User: How does a binder get a grip on a site made largely of leucines and aromatic rings, with few polar groups to fix its position? The target is a DUF4157 domain-containing protein from Rubritalea, possibly just one domain of it.

Target sequence: MQAWLAHTLSYLSSPIAALWVGHHEVIIRSTGRRLNEKELEHCQKLGIQHAEDIRVKIVARVPSPVPCWLERLCQKFGFPVGSAAGICFRYGIYLDERYSGNPSLLRHELVHTAQYERFGSLKAFLKTYLFECLHFGYSRSPLETEAQESQ

Starting minibinder: DEYFDLSPKEFRKIGKKMAKTILKEMDKHDFDNPELTKILKKFLDSDSDETLVEFIMLIAKLAQ

Predicted complex (target, then binder):
């Protein structure tokens, strides 16, 4: 989409996205598992400074930014909301149980942890990430391309 | 989790602010898109579930 529209949407949505990310990070960090030795070694390769803070939670369904009542409403109108195989909320990572056996999925999400650390600000990362996805499209987003190439 | 899971009223309030801002930026940039304008105005003028879903699908399509 046009850069000015992508900027407008990313600016308006990044504060709410930051609250959503922070909420889930807390949940995952209180209930998730620590990384194993191989996973920590990969974090060192990625330059992650606080890999010991990372928690991973295997779930039946990765949460959507869409509220549950709205997901049900969209389904009623024939627009089911899909779910991702994994998602990174700074130091909290959800993996869908159907795909959690693939190590490259976790390695993909760990790149986003490294990106969160480089930006130093939750809102700054999310604004940039949302802008890239909106302006370039998801698959051509520089931040997402970095994660895809890191497997 | 309660304060994050936005109520329908809270979600519509944020969505309507977003729709108003998009229309303002379209005018500022002389961007003419009749389909986009129609959907945004319908969403602003209605509290129906149908117009809400139509608005969400528009945002999802724009994000692709």
């Amino acid at each position: 989409m046009q850069a000015w529209l992508a900027h407008t949407l990313s600016y308006l949505s990044s504060p709410i996205a930051a609250l959503w990310v922070g909420h889930h990070e807390v949940i995952i960090r209180s209930t998730g598992r620590r990384l194993n030795e191989k996973e920590l070694e990969h974090c060192q390769k990625l330059g992650i400074q606080h890999a010991e803070d990372i928690r991973v939670k295997i779930v039946a369904r990765v949460p959507s930014p869409v509220p549950c009542w709205l997901e049900r409403l969209c389904q009623k109108f024939g627009f089911p909301v899909g779910s991702a195989a994994g998602i990174c909320f700074r130091y909290g990572i959800y993996l869908d149980e159907r795909y959690s056996g693939n190590p490259s999925l976790l390695r993909h999400e760990l790149v986003h942890t490294a990106q969160y650390e480089r930006f130093g600000s939750l809102k700054a990362f999310l604004k940039t990430y949302l802008f890239e996805c909106l302006h370039f499209g998801y698959s051509r987003s520089p931040l997402e391309t970095e994660a895809q190439e890191s497997q | 989790d309660e304060y994050f899971d936005l109520s329908p009223k809270e979600f519509r309030k944020i969505g309507k602010k977003m729709a108003k801002t998009i229309l303002k930026e379209m005018d500022k940039h002389d961007f003419d898109n009749p389909e986009l304008t129609k959907i945004l105005k319908k969403f602003l003028d209605s509290d129906s579930d149908e117009t809400l879903v139509e608005f969400i699908m528009l945002i999802a399509k724009l994000a692709q």

Expert: Greasy surfaces reward burial, but the shapes have to match. The binder's first helix lies along target Trp4, Leu5, Leu9 and Leu12 and reaches Trp69, its third helix covers target Leu70, Leu73, Phe77 and Phe79, and its opening loop meets target Leu19, Trp20 and His23. All structures and outcomes here are computed predictions, with no experiment to confirm them.

User: With that design as the incumbent, what do the binder swaps Asp49Asn and Leu62Phe do?

Expert: The variant scores below it. In the third helix, Asp49 rests against target Leu73 and Phe77, while asparagine keeps only Leu73. Phe62 settles on target Met1, which leucine only grazes, but no longer brushes Leu134. Either swap could be responsible.

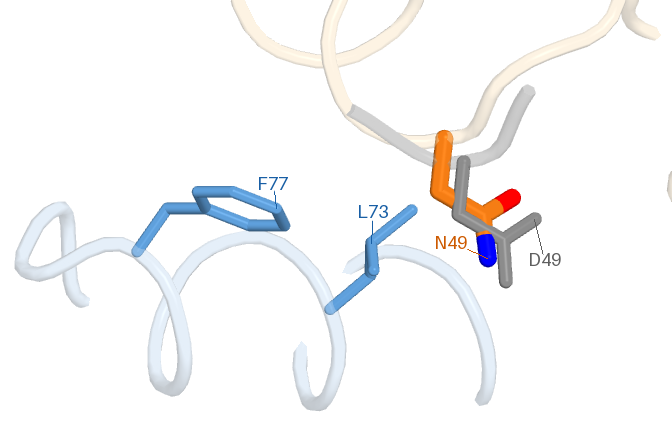
Asp49Asn beside target Leu73 and Phe77, with the old side chain gray, the new one orange and target residues blue. Dashes in these pictures mark polar contacts in a single prediction; some don't hold up in repeat predictions, and the text doesn't count them.

User: What about Asp1Glu, Ile14Val and Ala63Ile?

Expert: Together they score below the incumbent. Glu1 loses aspartate's faint touch on target His23, and position 14 has no steady partner either way. Ile63 packs against target Leu134 but gives up alanine's slight contacts with Met1 and Cys133.

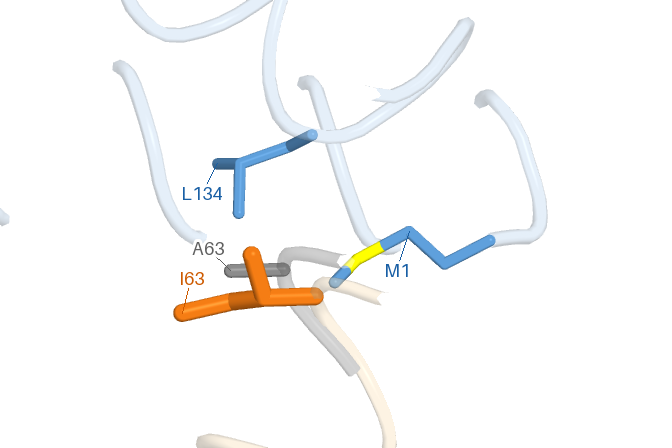
Ala63Ile with target Met1 and Leu134.

User: And Phe4Leu with Met18Leu?

Expert: This pair scores below the incumbent. In the opening loop, Phe4 spans target Leu19, Trp20 and His23, whereas leucine reaches only His23, suggesting that a broad ring suits this patch. Position 18 keeps target Leu9, though binder Met26 loses target Trp4.

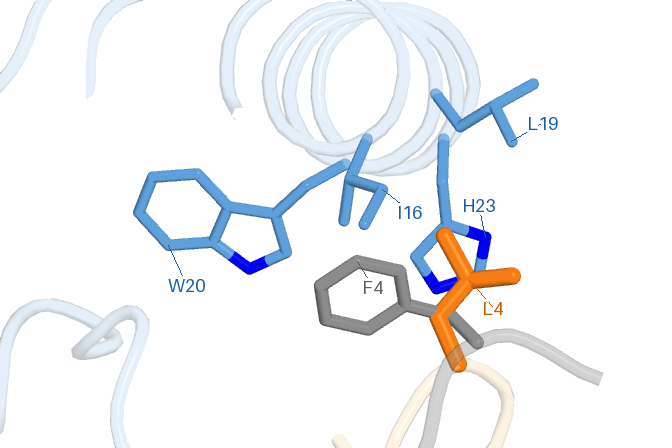
Phe4Leu among target Ile16, Leu19, Trp20 and His23.

User: How do Pro8Phe and Gln64Leu fare?

Expert: They score far below the incumbent. Pro8, early in the first helix, lies against target Trp69, and the terminal Gln64 skims target Gly137. The variant cannot be placed reliably, so its contacts are unknown. Proline's compact ring may fit where phenylalanine cannot, but that is an inference.

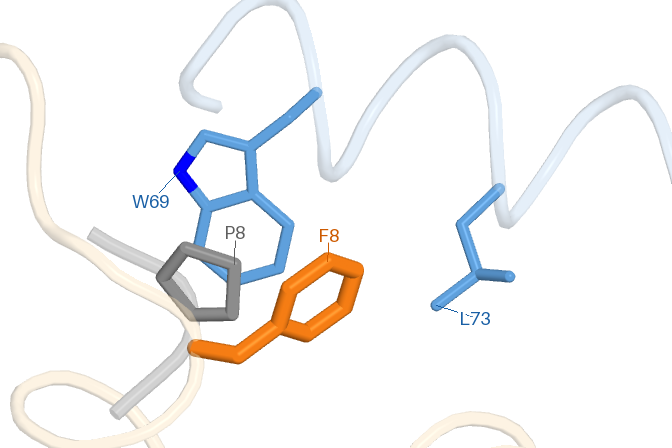
Pro8Phe near target Trp69 and Leu73.

User: What happens with Asp1His and Glu25Leu?

Expert: The result scores below the incumbent. His1 has no steady partner. In the first helix, Leu25 keeps glutamate's packing on target Trp4 and adds Thr8, so an extra contact does not ensure a better design.

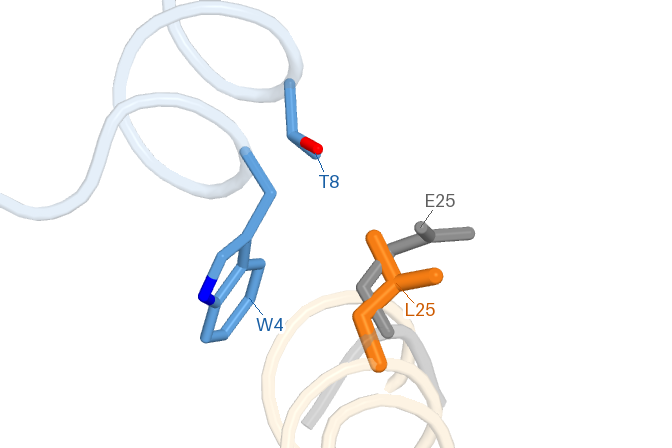
Glu25Leu with target Trp4 and Thr8.

User: And the loop swaps Glu2Asn, Tyr3Gly and Phe31Tyr?

Expert: This variant scores above the incumbent and replaces it, carrying all three forward. Glu2 has no stable contact, but Asn2 packs against target Pro63 and Cys68 and hydrogen-bonds to Glu71 and the Ser64 backbone. Gly3, like tyrosine, only grazes the target, though its flexibility may help the loop settle. Tyr31 keeps target Trp4 and adds Gln2. No swap can be credited alone.

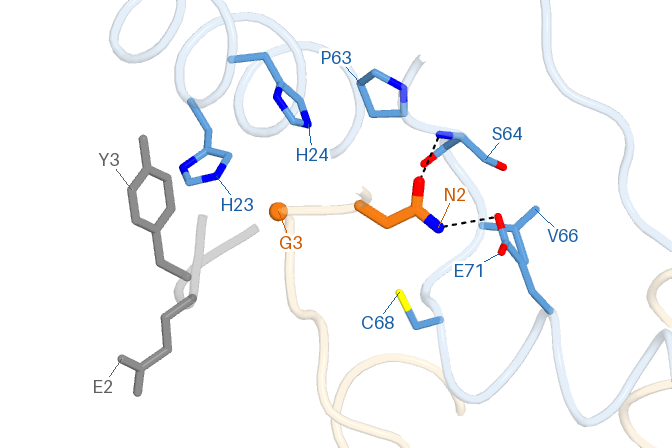
Glu2Asn and Tyr3Gly, with the old binder laid onto the new pose, near target His23, His24, Pro63, Ser64, Val66, Cys68 and Glu71.

User: From there, what do Asp1Phe and Asp49Met give?

Expert: A variant that scores below the new incumbent. Phe1 trades light touches on target His24 and Pro63 for one on Ile27. Met49 adds target Trp69 to Leu73, while binder Phe4 loses target Ile16. Both swaps remove a negative charge, which might matter, but the contacts offer no clear cause.

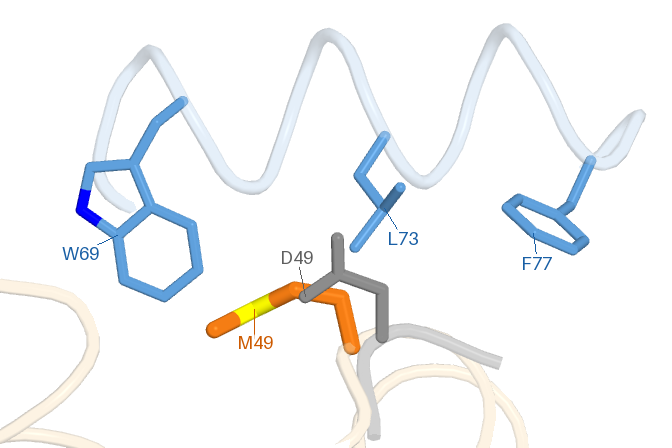
Asp49Met with target Trp69, Leu73 and Phe77.

User: What about Phe11Met and Met18Tyr, both in the first helix?

Expert: They score far above the incumbent, and both are kept. Met11 covers the same target residues as phenylalanine: Pro67, Trp69 and Leu70. Tyr18 retains methionine's packing on target Leu9 and Leu12, extends to Ser13 and Ile16, and hydrogen-bonds to the Ser13 side chain and the backbones of Leu12 and Ser13. A ring tipped with a hydroxyl suits a greasy patch containing a serine, so Tyr18 is the likelier contributor, though it is not tested alone.

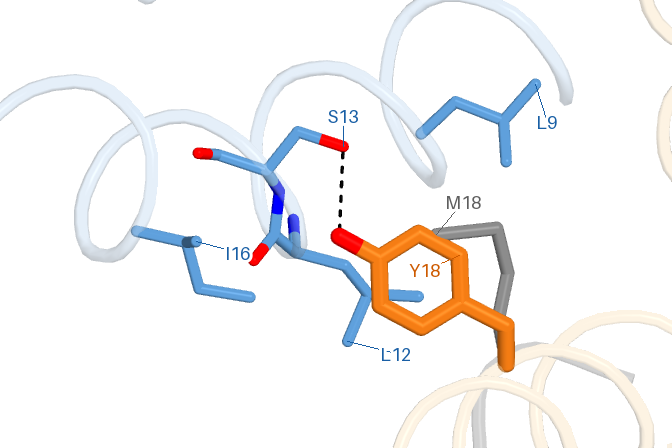
Met18Tyr against target Leu9, Leu12, Ser13 and Ile16.

User: How does that design respond to Asp30Lys and Leu36Phe?

Expert: The variant scores far below it. Loop position 30 has no steady target contact with either charge, and Phe36, in the second helix, loses leucine's faint touch on target Leu5. Elsewhere, binder Tyr18, Asp49 and Ala63 lose packing on target Ser13, Trp69 and Leu134, respectively. The swaps may disturb how the binder's helices sit together.

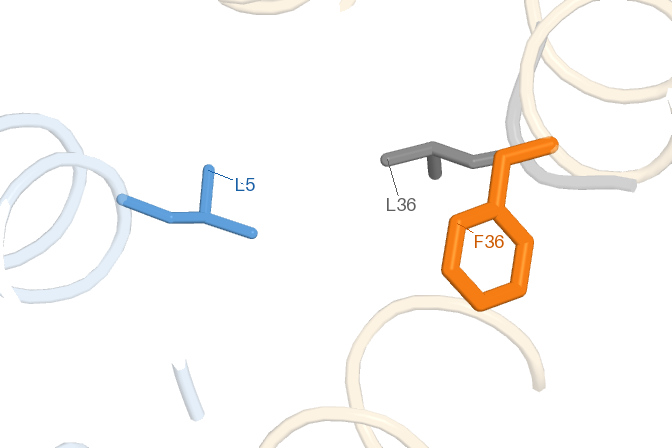
Leu36Phe near target Leu5.

User: And Glu25Leu paired with Leu44Val?

Expert: That combination scores far below the incumbent. Leu25 again adds target Thr8 to Trp4, but binder Ile22 loses target Leu9 and binder Asp49 loses target Trp69. Position 44 makes no lasting target contact; valine, smaller and less suited to helices, could unsettle the second helix.

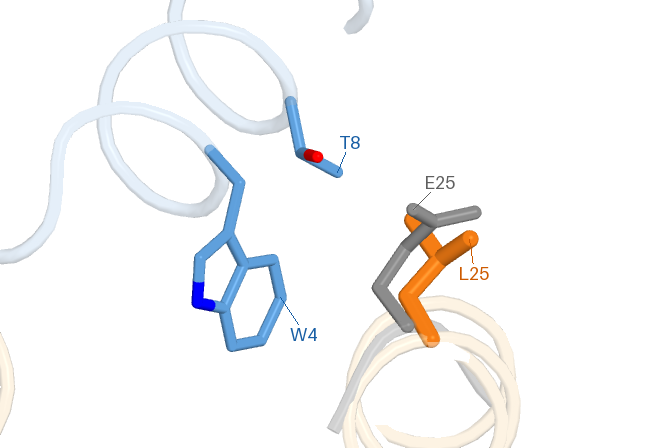
Glu25Leu beside target Trp4 and Thr8.

User: What comes of Asn2Arg, Leu62Trp and Gln64Tyr?

Expert: The trio scores far below the incumbent. In the incumbent, Asn2 packs on target Ser64, bonds through its backbone to Trp20 and His24, and hydrogen-bonds to the Val66 backbone. The long arginine merely brushes His24, Ser64 and Cys68. Trp62 adds target Leu5 but loses leucine's backbone bond to Met1, and Tyr64 skims target Gly137 and Tyr138. Binder Tyr18 also loses part of its hold. The missing hydrogen bonds plausibly outweigh the added bulk.

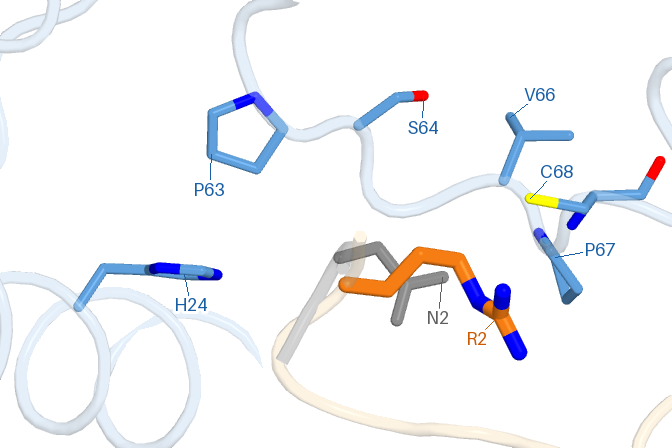
Asn2Arg near target His24, Pro63, Ser64, Val66, Pro67 and Cys68.

User: What about Thr21Ile with Lys38Arg?

Expert: It scores about level with the incumbent, which stays. Either residue at position 21 packs against target Leu12, and position 38 has no steady partner. Binder Tyr18 loses packing on target Ser13 and Ile16, and binder Asp49 on target Trp69, so such losses need not be costly.

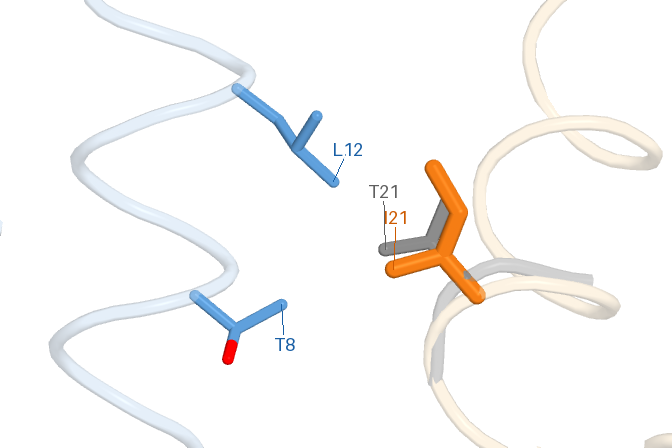
Thr21Ile with target Thr8 and Leu12.

User: And Asp1Asn, Glu25Leu and Leu36Phe together?

Expert: They score far below the incumbent. Asn1 and Phe36 lose their predecessors' light contacts, while Leu25 once more reaches target Trp4 and Thr8. Binder Met11 loses target Leu70, and binder Tyr18 loses packing on target Leu9 and Ser13. Glu25Leu has fallen short in each combination, perhaps because this position favors a polar tip.

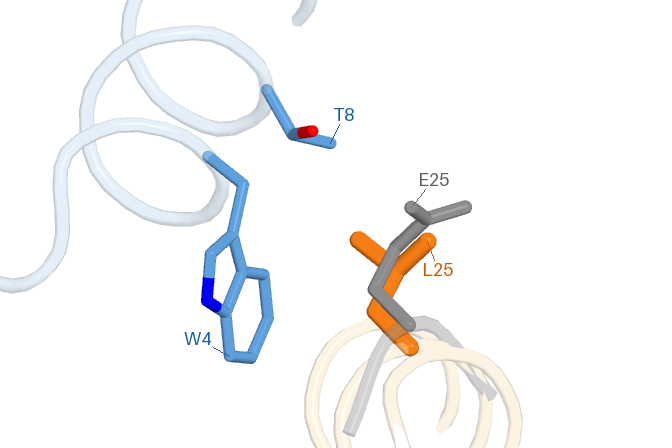
Glu25Leu next to target Trp4 and Thr8.

User: How do Tyr18Leu, Ile22Leu and Leu62Val turn out?

Expert: Far below the incumbent is where they score. The prediction gives no trustworthy placement, so new contacts cannot be read. The swaps remove the Tyr18 ring and hydroxyl, reshape the side chain on target Leu5 and Leu9, and shorten the one on target Met1. Any could contribute.

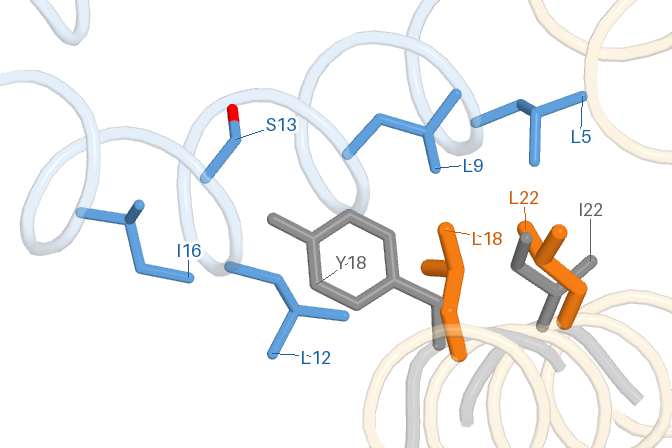
Tyr18Leu and Ile22Leu with target Leu5, Leu9, Leu12, Ser13 and Ile16.

User: What if Thr21Ile is combined with Leu36Phe?

Expert: The pair scores far below the incumbent. Ile21 still meets target Leu12, Phe36 has no steady partner, and binder Tyr18 loses packing on target Leu12, Ser13 and Ile16. Since Thr21Ile is tolerated alongside Lys38Arg, suspicion falls on Leu36Phe, whose ring may crowd the binder's own core.

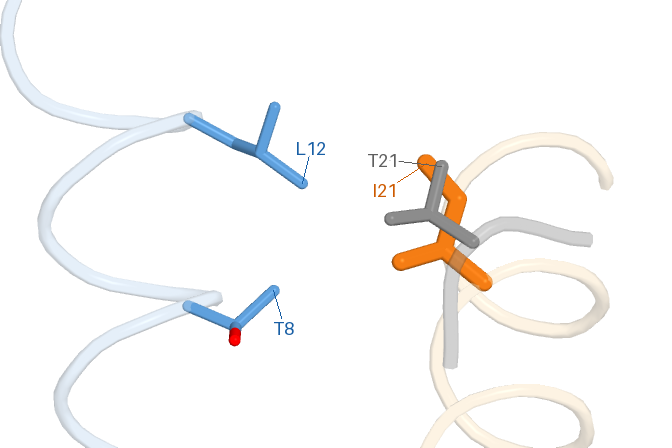
Thr21Ile beside target Thr8 and Leu12.

User: And Leu6Ala, Tyr18Leu and Asp49Asn?

Expert: This variant scores below the incumbent. Ala6 preserves the backbone hydrogen bond to target Trp69, and Asn49 packs on that residue as aspartate does. Leu18 keeps only target Leu12 and loses all of tyrosine's hydrogen bonds, the likeliest explanation, although binder Phe4 and Met11 also shift their contacts.

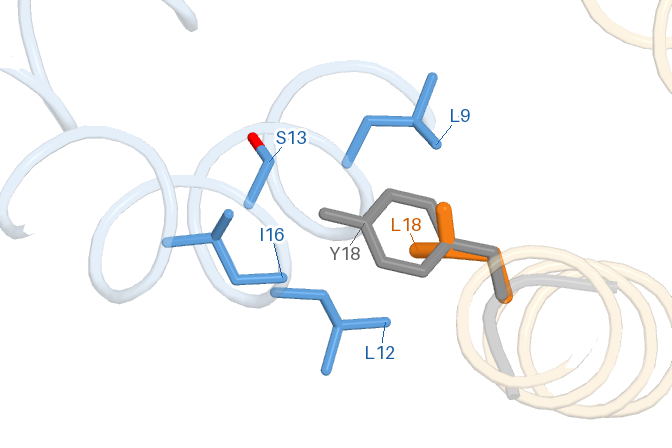
Tyr18Leu against target Leu9, Leu12, Ser13 and Ile16.

User: What do Phe4Tyr, Ile22Leu and Asp49Phe do?

Expert: They score far below the incumbent. Tyr4 keeps target Trp20 and His23 but loses Leu19, Leu22 keeps target Leu9 but loses Leu5, and Phe49 meets only target Trp69, as aspartate does. Binder Asn2 also loses its hydrogen bonds, so the added hydroxyl nearby may displace the opening loop.

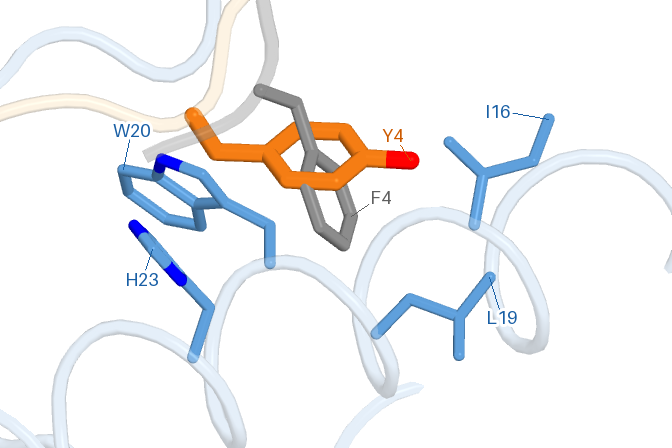
Phe4Tyr among target Ile16, Leu19, Trp20 and His23.

User: Which design is best overall?

Expert: The incumbent carrying Glu2Asn, Tyr3Gly, Phe11Met, Met18Tyr and Phe31Tyr. It scores far above the start, and its interface is predicted with confidence.

Final sequence: DNGFDLSPKEMRKIGKKYAKTILKEMDKHDYDNPELTKILKKFLDSDSDETLVEFIMLIAKLAQ

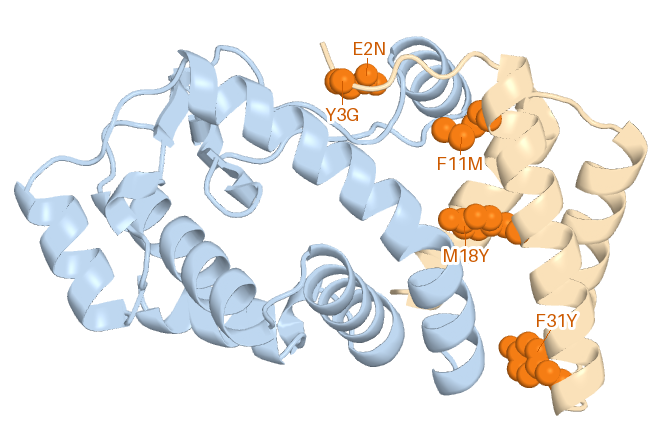
The whole final complex, with the target pale blue, the binder pale orange and side chains that differ from the start as orange spheres.

User: So what does this target want from a binder?

Expert: The predictions favor close hydrophobic packing anchored by hydrogen bonds, though every lesson comes from combined swaps. In the opening loop, they favor a short polar Asn2 beside a flexible Gly3, with Phe4 across target Leu19, Trp20 and His23. In the first helix, they favor compact Pro8 and pliable Met11 at target Trp69, Tyr18 packing and bonding around target Ser13, and branched Ile22 on target Leu5 and Leu9. Binder Glu25, Met26, His29 and Tyr31 surround target Trp4. In the third helix, hydrophobic Val53, Ile56 and Met57 cover the target patch from Leu70 to Phe79, while Leu62 holds target Met1.

The predictions argue against leucine at binder positions 4, 18, 22 and 25, phenylalanine at 8 and 36, arginine at 2, and replacing Asp1 or Asp49. Greasy as the site is, they do not favor adding bulk or hydrophobicity for its own sake.